Side-chain replacements in a minibinder against DifC

Our target is the bacterial fibril biogenesis regulator DifC.

Target sequence: MRHVIFRVEKERYGLPLSAVREVVVPPERFTRVPRAPLAITGVMNLRGRVVTVVELRQLLSLPEGPTPPGRVVLLDRGRRDLGLLVTDVDGIEAVERVSTAPGKMTPAIRGVARLGGLGVTVLDPEGLDAAVVALFTHSK

Starting minibinder: SLKERLIELLERYREFLNPGLVEELFGNIDSFTEEEIRANIAVLLFLFGSDPFRRYAEEARRERR

Backbone model:
Amino acid sequence: MRHVIFRVEKERYGLPLSAVREVVVPPERFTRVPRAPLAITGVMNLRGRVVTVVELRQLLSLPEGPTPPGRVVLLDRGRRDLGLLVTDVDGIEAVERVSTAPGKMTPAIRGVARLGGLGVTVLDPEGLDAAVVALFTHSK
Amino acid sequence: SLKERLIELLERYREFLNPGLVEELFGNIDSFTEEEIRANIAVLLFLFGSDPFRRYAEEARRERR
């Protein structure tokens, strides 16, 4: 199945191509959402639509790194306008065998795969939606 | 007004939201700019304006029982 391959720092991630609406360059500034969870970067206006943007590094609790994010991956989830802020998008590749990743599983992670001998973390679109909602619903 | 709209959405969805977040939004709403209020409204509609997100929020509430 074809996946969009992107990175947070040097770590590779994949989403099914059918789950991605488009990839855009982030605006100079996002509109701040006061008191929102840290992973909520803000909102952006994209051709009249308001897109909620989440930094994938923060959503997955990954370490900080020196590389600023350079792309927003817009999900195609019906009427939901969710964007993932990531380091860069590498392209589209076929991803076949996705296995469980013990010690790495969150609702947002479908599993891991290999692509040209290198690891790729495959995200689950529904799990990403749930992970974003969880930011607002969890106690503490 | 925009402020009234945000309050309405917070009251409508408060049982699905972290109580601390609800308190912070209500307690600080007079300090938000108009653009910040619009952004908060947009996020609440994003979270709860579709059936999949609403269903997830209801399941999260049920798990707290």

Every structure and binding effect I describe is computed rather than measured.

With the starting design as our template, round one makes the binder replacements F16Y, E24P and F32Y. On the target, F16 grazes T137, E24 grazes R35, and F32 rests against P34 and R35. The way I see it, the trio is a non-event for predicted binding, so the template stays. P24 now leans on the target's R35 while Y32 and binder N28 let go of it, perhaps an even trade.

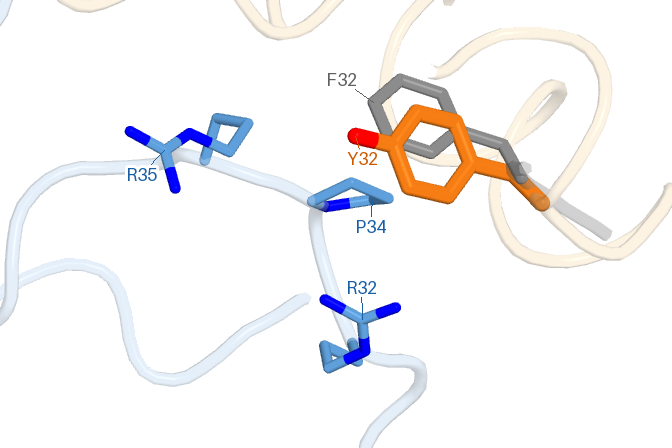
F32Y beside target R32, P34 and R35, with the old side chain gray, the new one orange and target residues blue. In every panel, a dashed line is a polar contact in that particular model; the text counts only contacts that most of the models share.

Round two pairs F32M with F53G. The loop residue F32 lies on the target's P34 and R35, and F53, in helix 4, on its R80, D129 and V133. This variant is predicted to bind far worse, and no reliable pose emerges. Glycine may both empty a packing site and loosen the helix, though I cannot separate the two replacements.

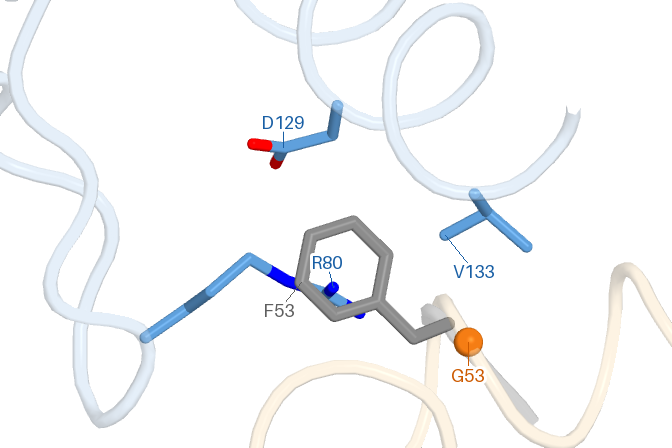
F53G with target R80, D129 and V133.

Round three is F46M alone, in helix 3, where the phenylalanine meets the target's T52, R80, D81, L82 and V132. A note on F46M: predicted binding goes up, and this becomes the template. Methionine keeps T52, R80 and L82 and adds a backbone hydrogen bond with R80. My inference is that a rigid ring fits this partly polar site awkwardly.

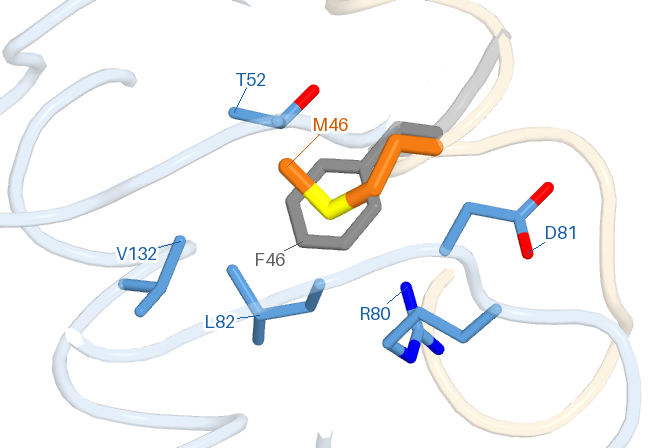
F46M among target T52, R80, D81, L82 and V132.

Round four brings F16P, I37L and G49A. F16 skims the target's F136 and T137; the others make no lasting contact. Let's talk about this set: it helps modelled binding, and all three carry forward. A49 now touches the target's R80, while P16 stays peripheral and L37 makes no steady contact. Alanine may also stabilize helix 3, but the credit belongs to the group.

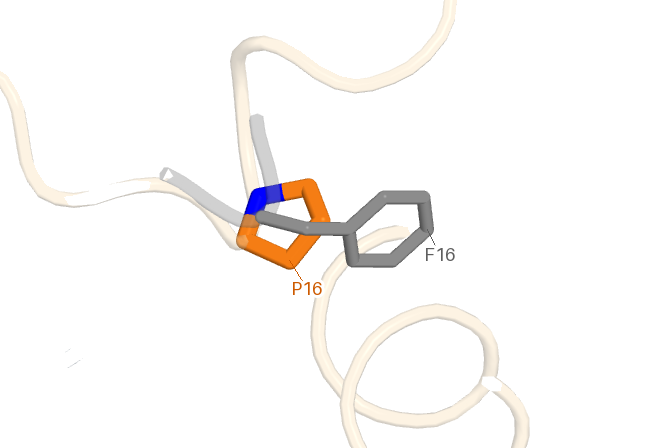
F16P, with no target residue near enough to draw.

Round five puts E35M, N40L and V43H into helix 3. E35 hydrogen-bonds to the target's T31 and N40 to its P34 backbone, while binder V43 nestles against target V33, T52 and F136. Predicted binding, given these replacements, drops sharply, leaving no dependable pose. Removing hydrogen-bonding groups while pushing a polar ring into a greasy patch could explain that.

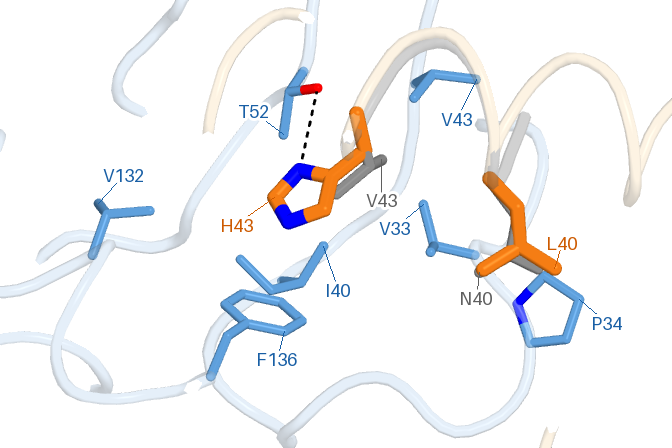
V43H and N40L near target V33, P34, T52 and F136.

Round six tries L25T and L44Y. L25 only brushes the target's P34 and R35, and L44 has no steady partner. Swapped into the template, the pair boosts computed binding, and we keep both. T25 remains marginal, but Y44 reaches the target's F136, and binder L21 picks up target P37. Extra aromatic packing is a plausible contributor.

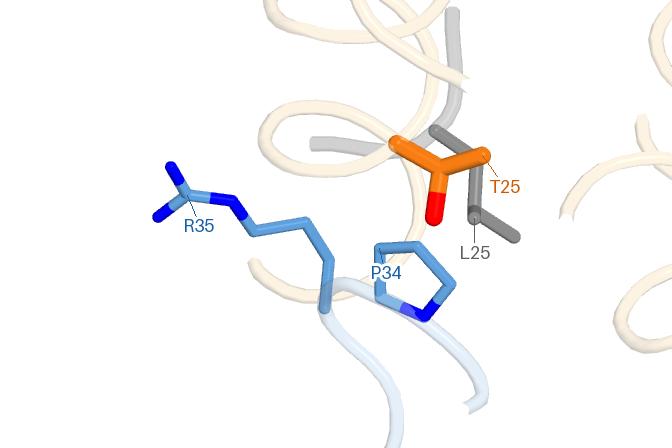
L25T beside target P34 and R35.

Round seven is E24M, in helix 2, where the glutamate forms a salt bridge with the target's R35. As I read the prediction, this is a non-event for binding, and E24 stays. Methionine still lies along R35, suggesting that the charge pairing adds little.

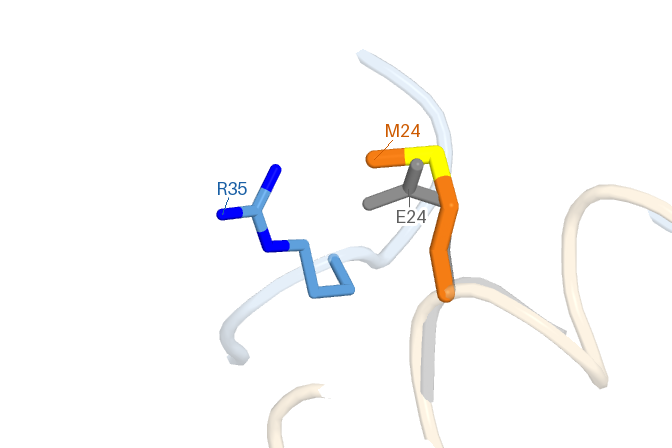
E24M beside target R35.

Round eight combines L21R, E36S and F53W. L21 sits on the target's A36, P37 and F136, E36 touches its P34 and salt-bridges its R32, and F53 meets its V133 and T137. For this variant, the modelled interface binds far worse. R21 loses steady contact, S36 keeps only P34, and W53 retains the old partners. I suspect the charge at position 21, which suits that nonpolar patch poorly.

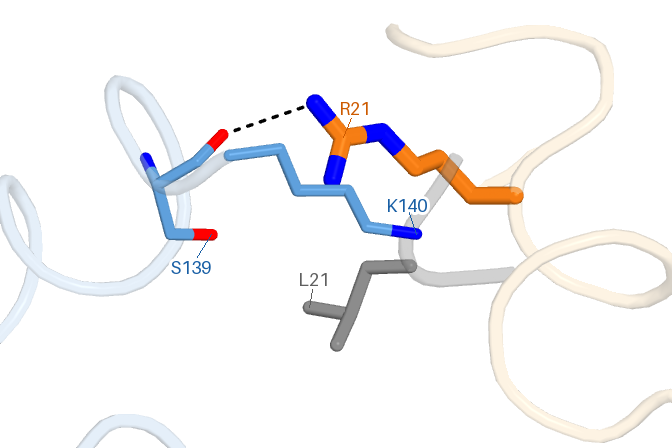
L21R, with the old binder laid onto the new pose, near target S139 and K140.

Round nine makes E36R, Y44M and L47F. E36 pairs with the target's R32, Y44 touches its F136, and L47 its V133 and F136. A note on these three: expected binding goes down steeply, with no trustworthy pose to inspect. Arginine facing arginine could repel, and a ring at 47 could crowd the interface.

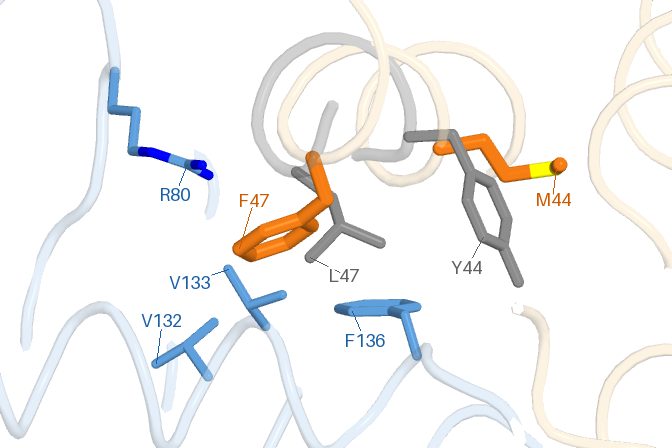
L47F and Y44M with target R80, V132, V133 and F136.

Round ten offers N28D and E35Q, whose original side chains hydrogen-bond to the target's R35 and T31, respectively. Let's talk about this pair: it badly hurts predicted binding. Yet D28 forms a salt bridge with R35, and Q35 keeps its bond, so the local contacts don't explain it. Farther away, binder N18 loses its backbone hydrogen bond to target F136 as binder R14 moves in, possibly reflecting a shifted fit.

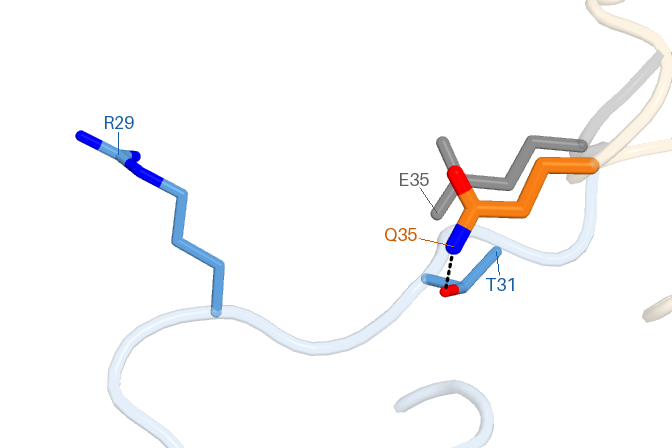
E35Q near target R29 and T31.

Round eleven tests E36M and L47Y. E36 contacts the target's R32 and P34, and L47 its V133 and F136. Computed binding, given this pair, falls a long way, and the binder cannot be placed with confidence. Again a ring at 47 accompanies a large loss, which suggests limited room without proving it.

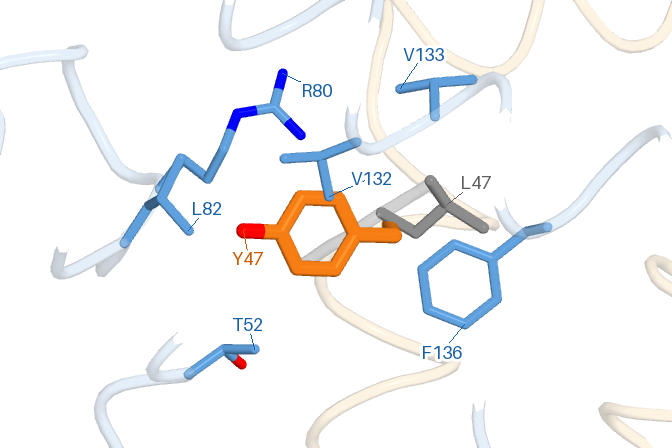
L47Y among target T52, R80, L82, V132, V133 and F136.

Round twelve introduces L21Y, M46S and P52S. L21 covers the target's A36, P37 and F136, M46 its T52, R80 and L82, and P52 its D129 and A130. Swapped in together, they hardly alter predicted binding, and the template stands. Y21 keeps leucine's partners, S46 makes only glancing contact, and S52 hydrogen-bonds to D129. Gains and losses may cancel.

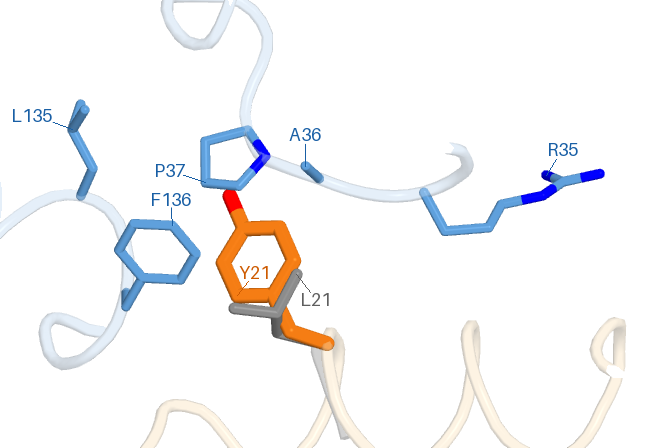
L21Y near target A36, P37 and F136.

Round thirteen makes P16Y, F26L and P52A. P16 grazes the target's T137, F26 has no regular partner, and P52 rests on target D129 and A130. The way I see it, this is a gain for predicted binding, and all three enter the template. Y16 and L26 add no contacts, A52 keeps D129, and binder Y56 settles onto target V133. Helix 4 may sit better without proline, though nothing isolates that effect.

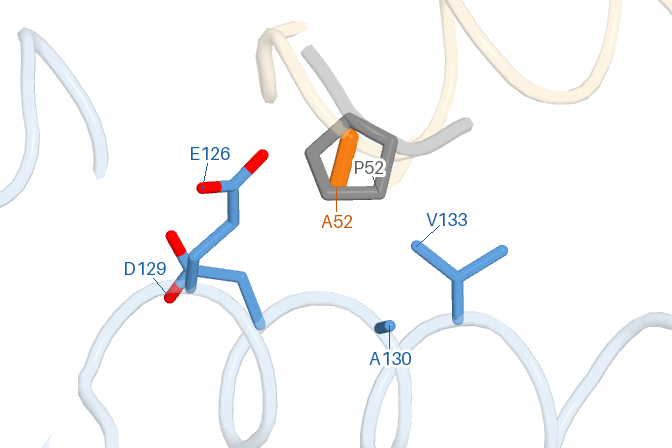
P52A with target E126, D129, A130 and V133.

Round fourteen tries Y13K, E24D and Y56V. Y13 has no steady contact, E24 pairs with the target's R35, and Y56 lies on its V133 and T137. For this variant, the modelled interface binds about the same, so nothing carries forward. K13 stays uninvolved, D24 preserves the salt bridge, and V56 scarcely reaches its partners. Binder A52 gains target V133, perhaps compensating.

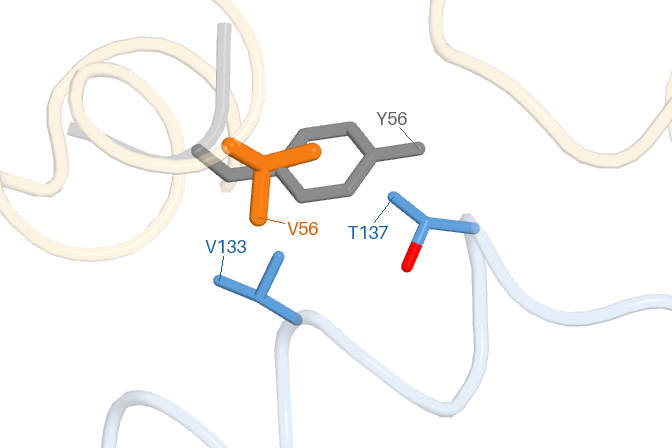
Y56V beside target V133 and T137.

Round fifteen is M46D, replacing the methionine against the target's T52, R80 and L82. A note on M46D: predicted binding stays put, as does the template. Aspartate salt-bridges R80 and hydrogen-bonds to the backbone of target D81, but also approaches D81's negative charge. That repulsion and the lost packing may offset the new bonds.

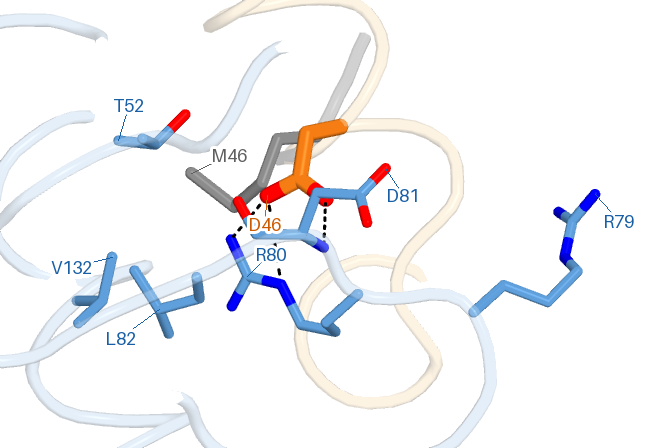
M46D among target T52, R80, D81 and L82.

Round sixteen pairs A39G with A52F; these alanines touch the target's V43 and D129, respectively. Let's talk about the result: it hurts computed binding, and we keep the alanines. G39 makes only faint contact, F52 shifts to target A130 and V133, and binder Y56 loses V133. Glycine may weaken helix 3 while the new ring displaces a neighbor.

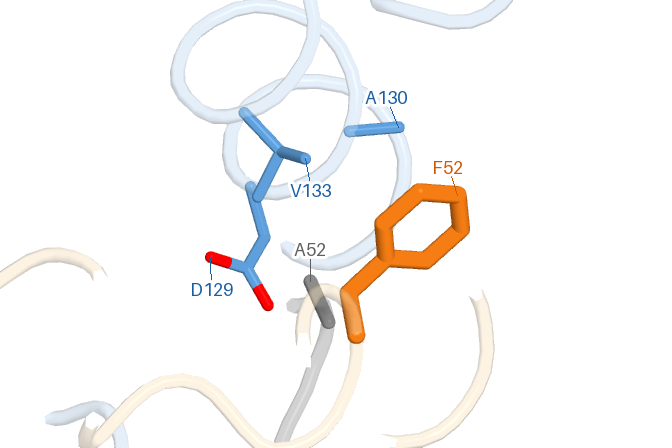
A52F with target D129, A130 and V133.

Round seventeen combines N28D with F32A. N28 hydrogen-bonds to the target's R35, and F32 covers its P34 and R35. Predicted binding, given both, stays level, and the template is unchanged. A32 loses contact, and D28 gains a salt bridge to R35 as binder E24 gives one up. So the ring seems dispensable here, and N28D alone is an unlikely explanation for round ten.

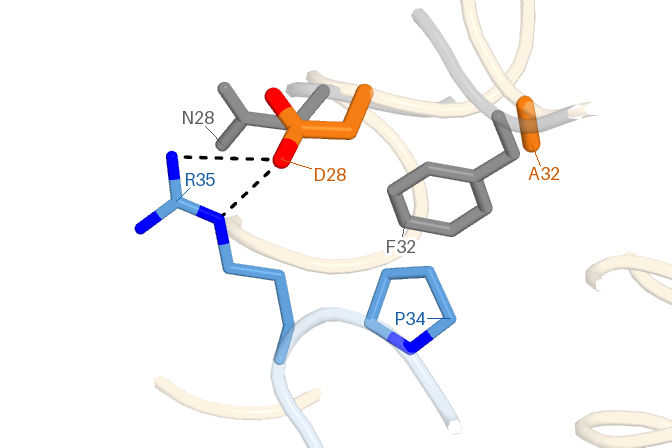
N28D and F32A beside target P34 and R35.

Round eighteen is E36P, early in helix 3, where the glutamate salt-bridges the target's R32 and touches its P34. Swapped into the template, proline leaves modelled binding about the same and is not retained. It holds only P34. Apparently the salt bridge is optional, so its loss alone probably doesn't explain the earlier large drops.

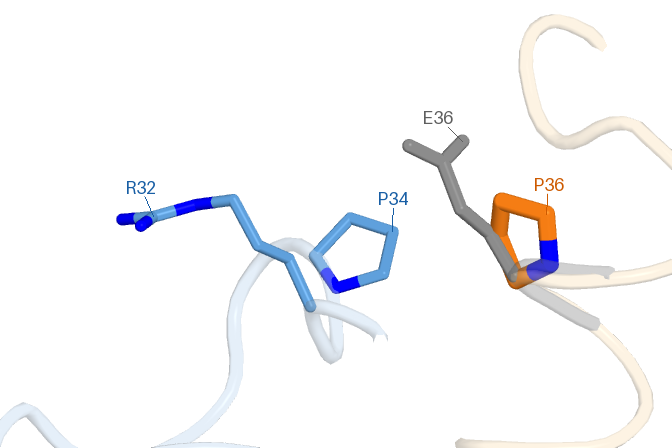
E36P beside target R32 and P34.

Round nineteen makes L21N, V43S and A52V. L21 contacts the target's A36, P37 and F136, binder V43 meets target V33 and F136, and A52 meets target D129. To my eye, this is a large loss for predicted binding, and no credible pose remains. Polar side chains at 21 and 43 probably strip hydrophobic cover from F136, although V52 could contribute.

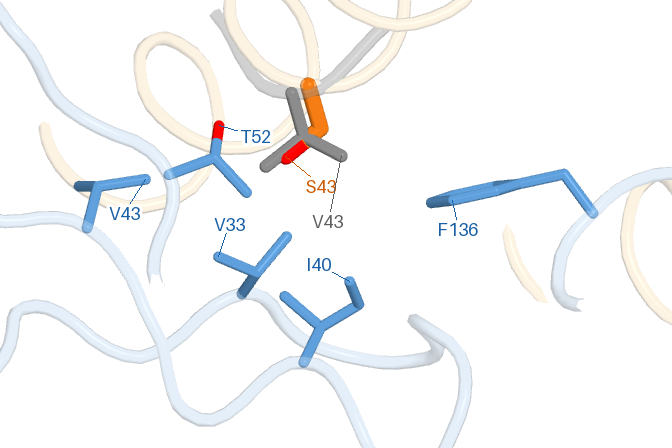
V43S, with the variant laid onto the earlier design's pose, near target V33, I40, V43, T52 and F136.

The best design is therefore the template from round thirteen. It carries F16Y, L25T, F26L, I37L, L44Y, F46M, G49A and P52A, and is predicted to bind far better than the start, with a confidently modelled interface.

Final sequence: SLKERLIELLERYREYLNPGLVEETLGNIDSFTEEELRANIAVYLMLFASDAFRRYAEEARRERR

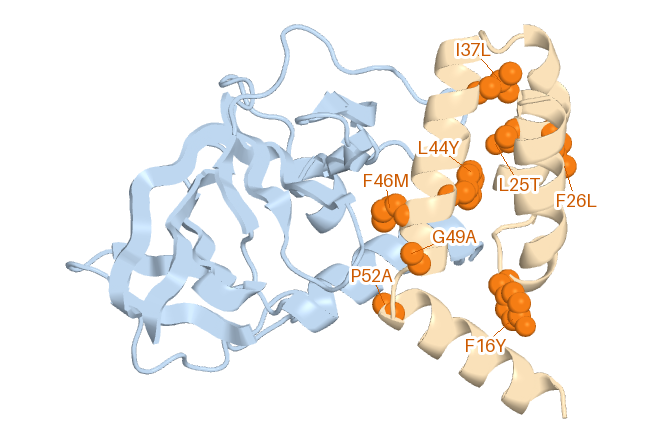
The final complex, with the target pale blue, the binder pale orange and side chains that differ from the start as orange spheres.

So what does DifC want? The predictions favor hydrophobic cover around its V33, V133 and F136: on the binder, leucine or possibly tyrosine at 21, valine at 43, tyrosine at 44 and leucine at 47. Around that core, the favored designs keep binder N18 and N40 bonded to the target's backbone, E35 bonded to its T31, and F53 against its V133. Alanine suits binder positions 39, 49 and 52, while 46 prefers methionine to phenylalanine and also accepts aspartate. The salt bridges from binder E24 and E36 each appear dispensable.

The predictions argue against charged or small polar residues at 21, polar ones at 43, aromatic rings at 47 or 52, and glycine at 39 or 53. Those warnings come from combined replacements, so hold each one provisionally.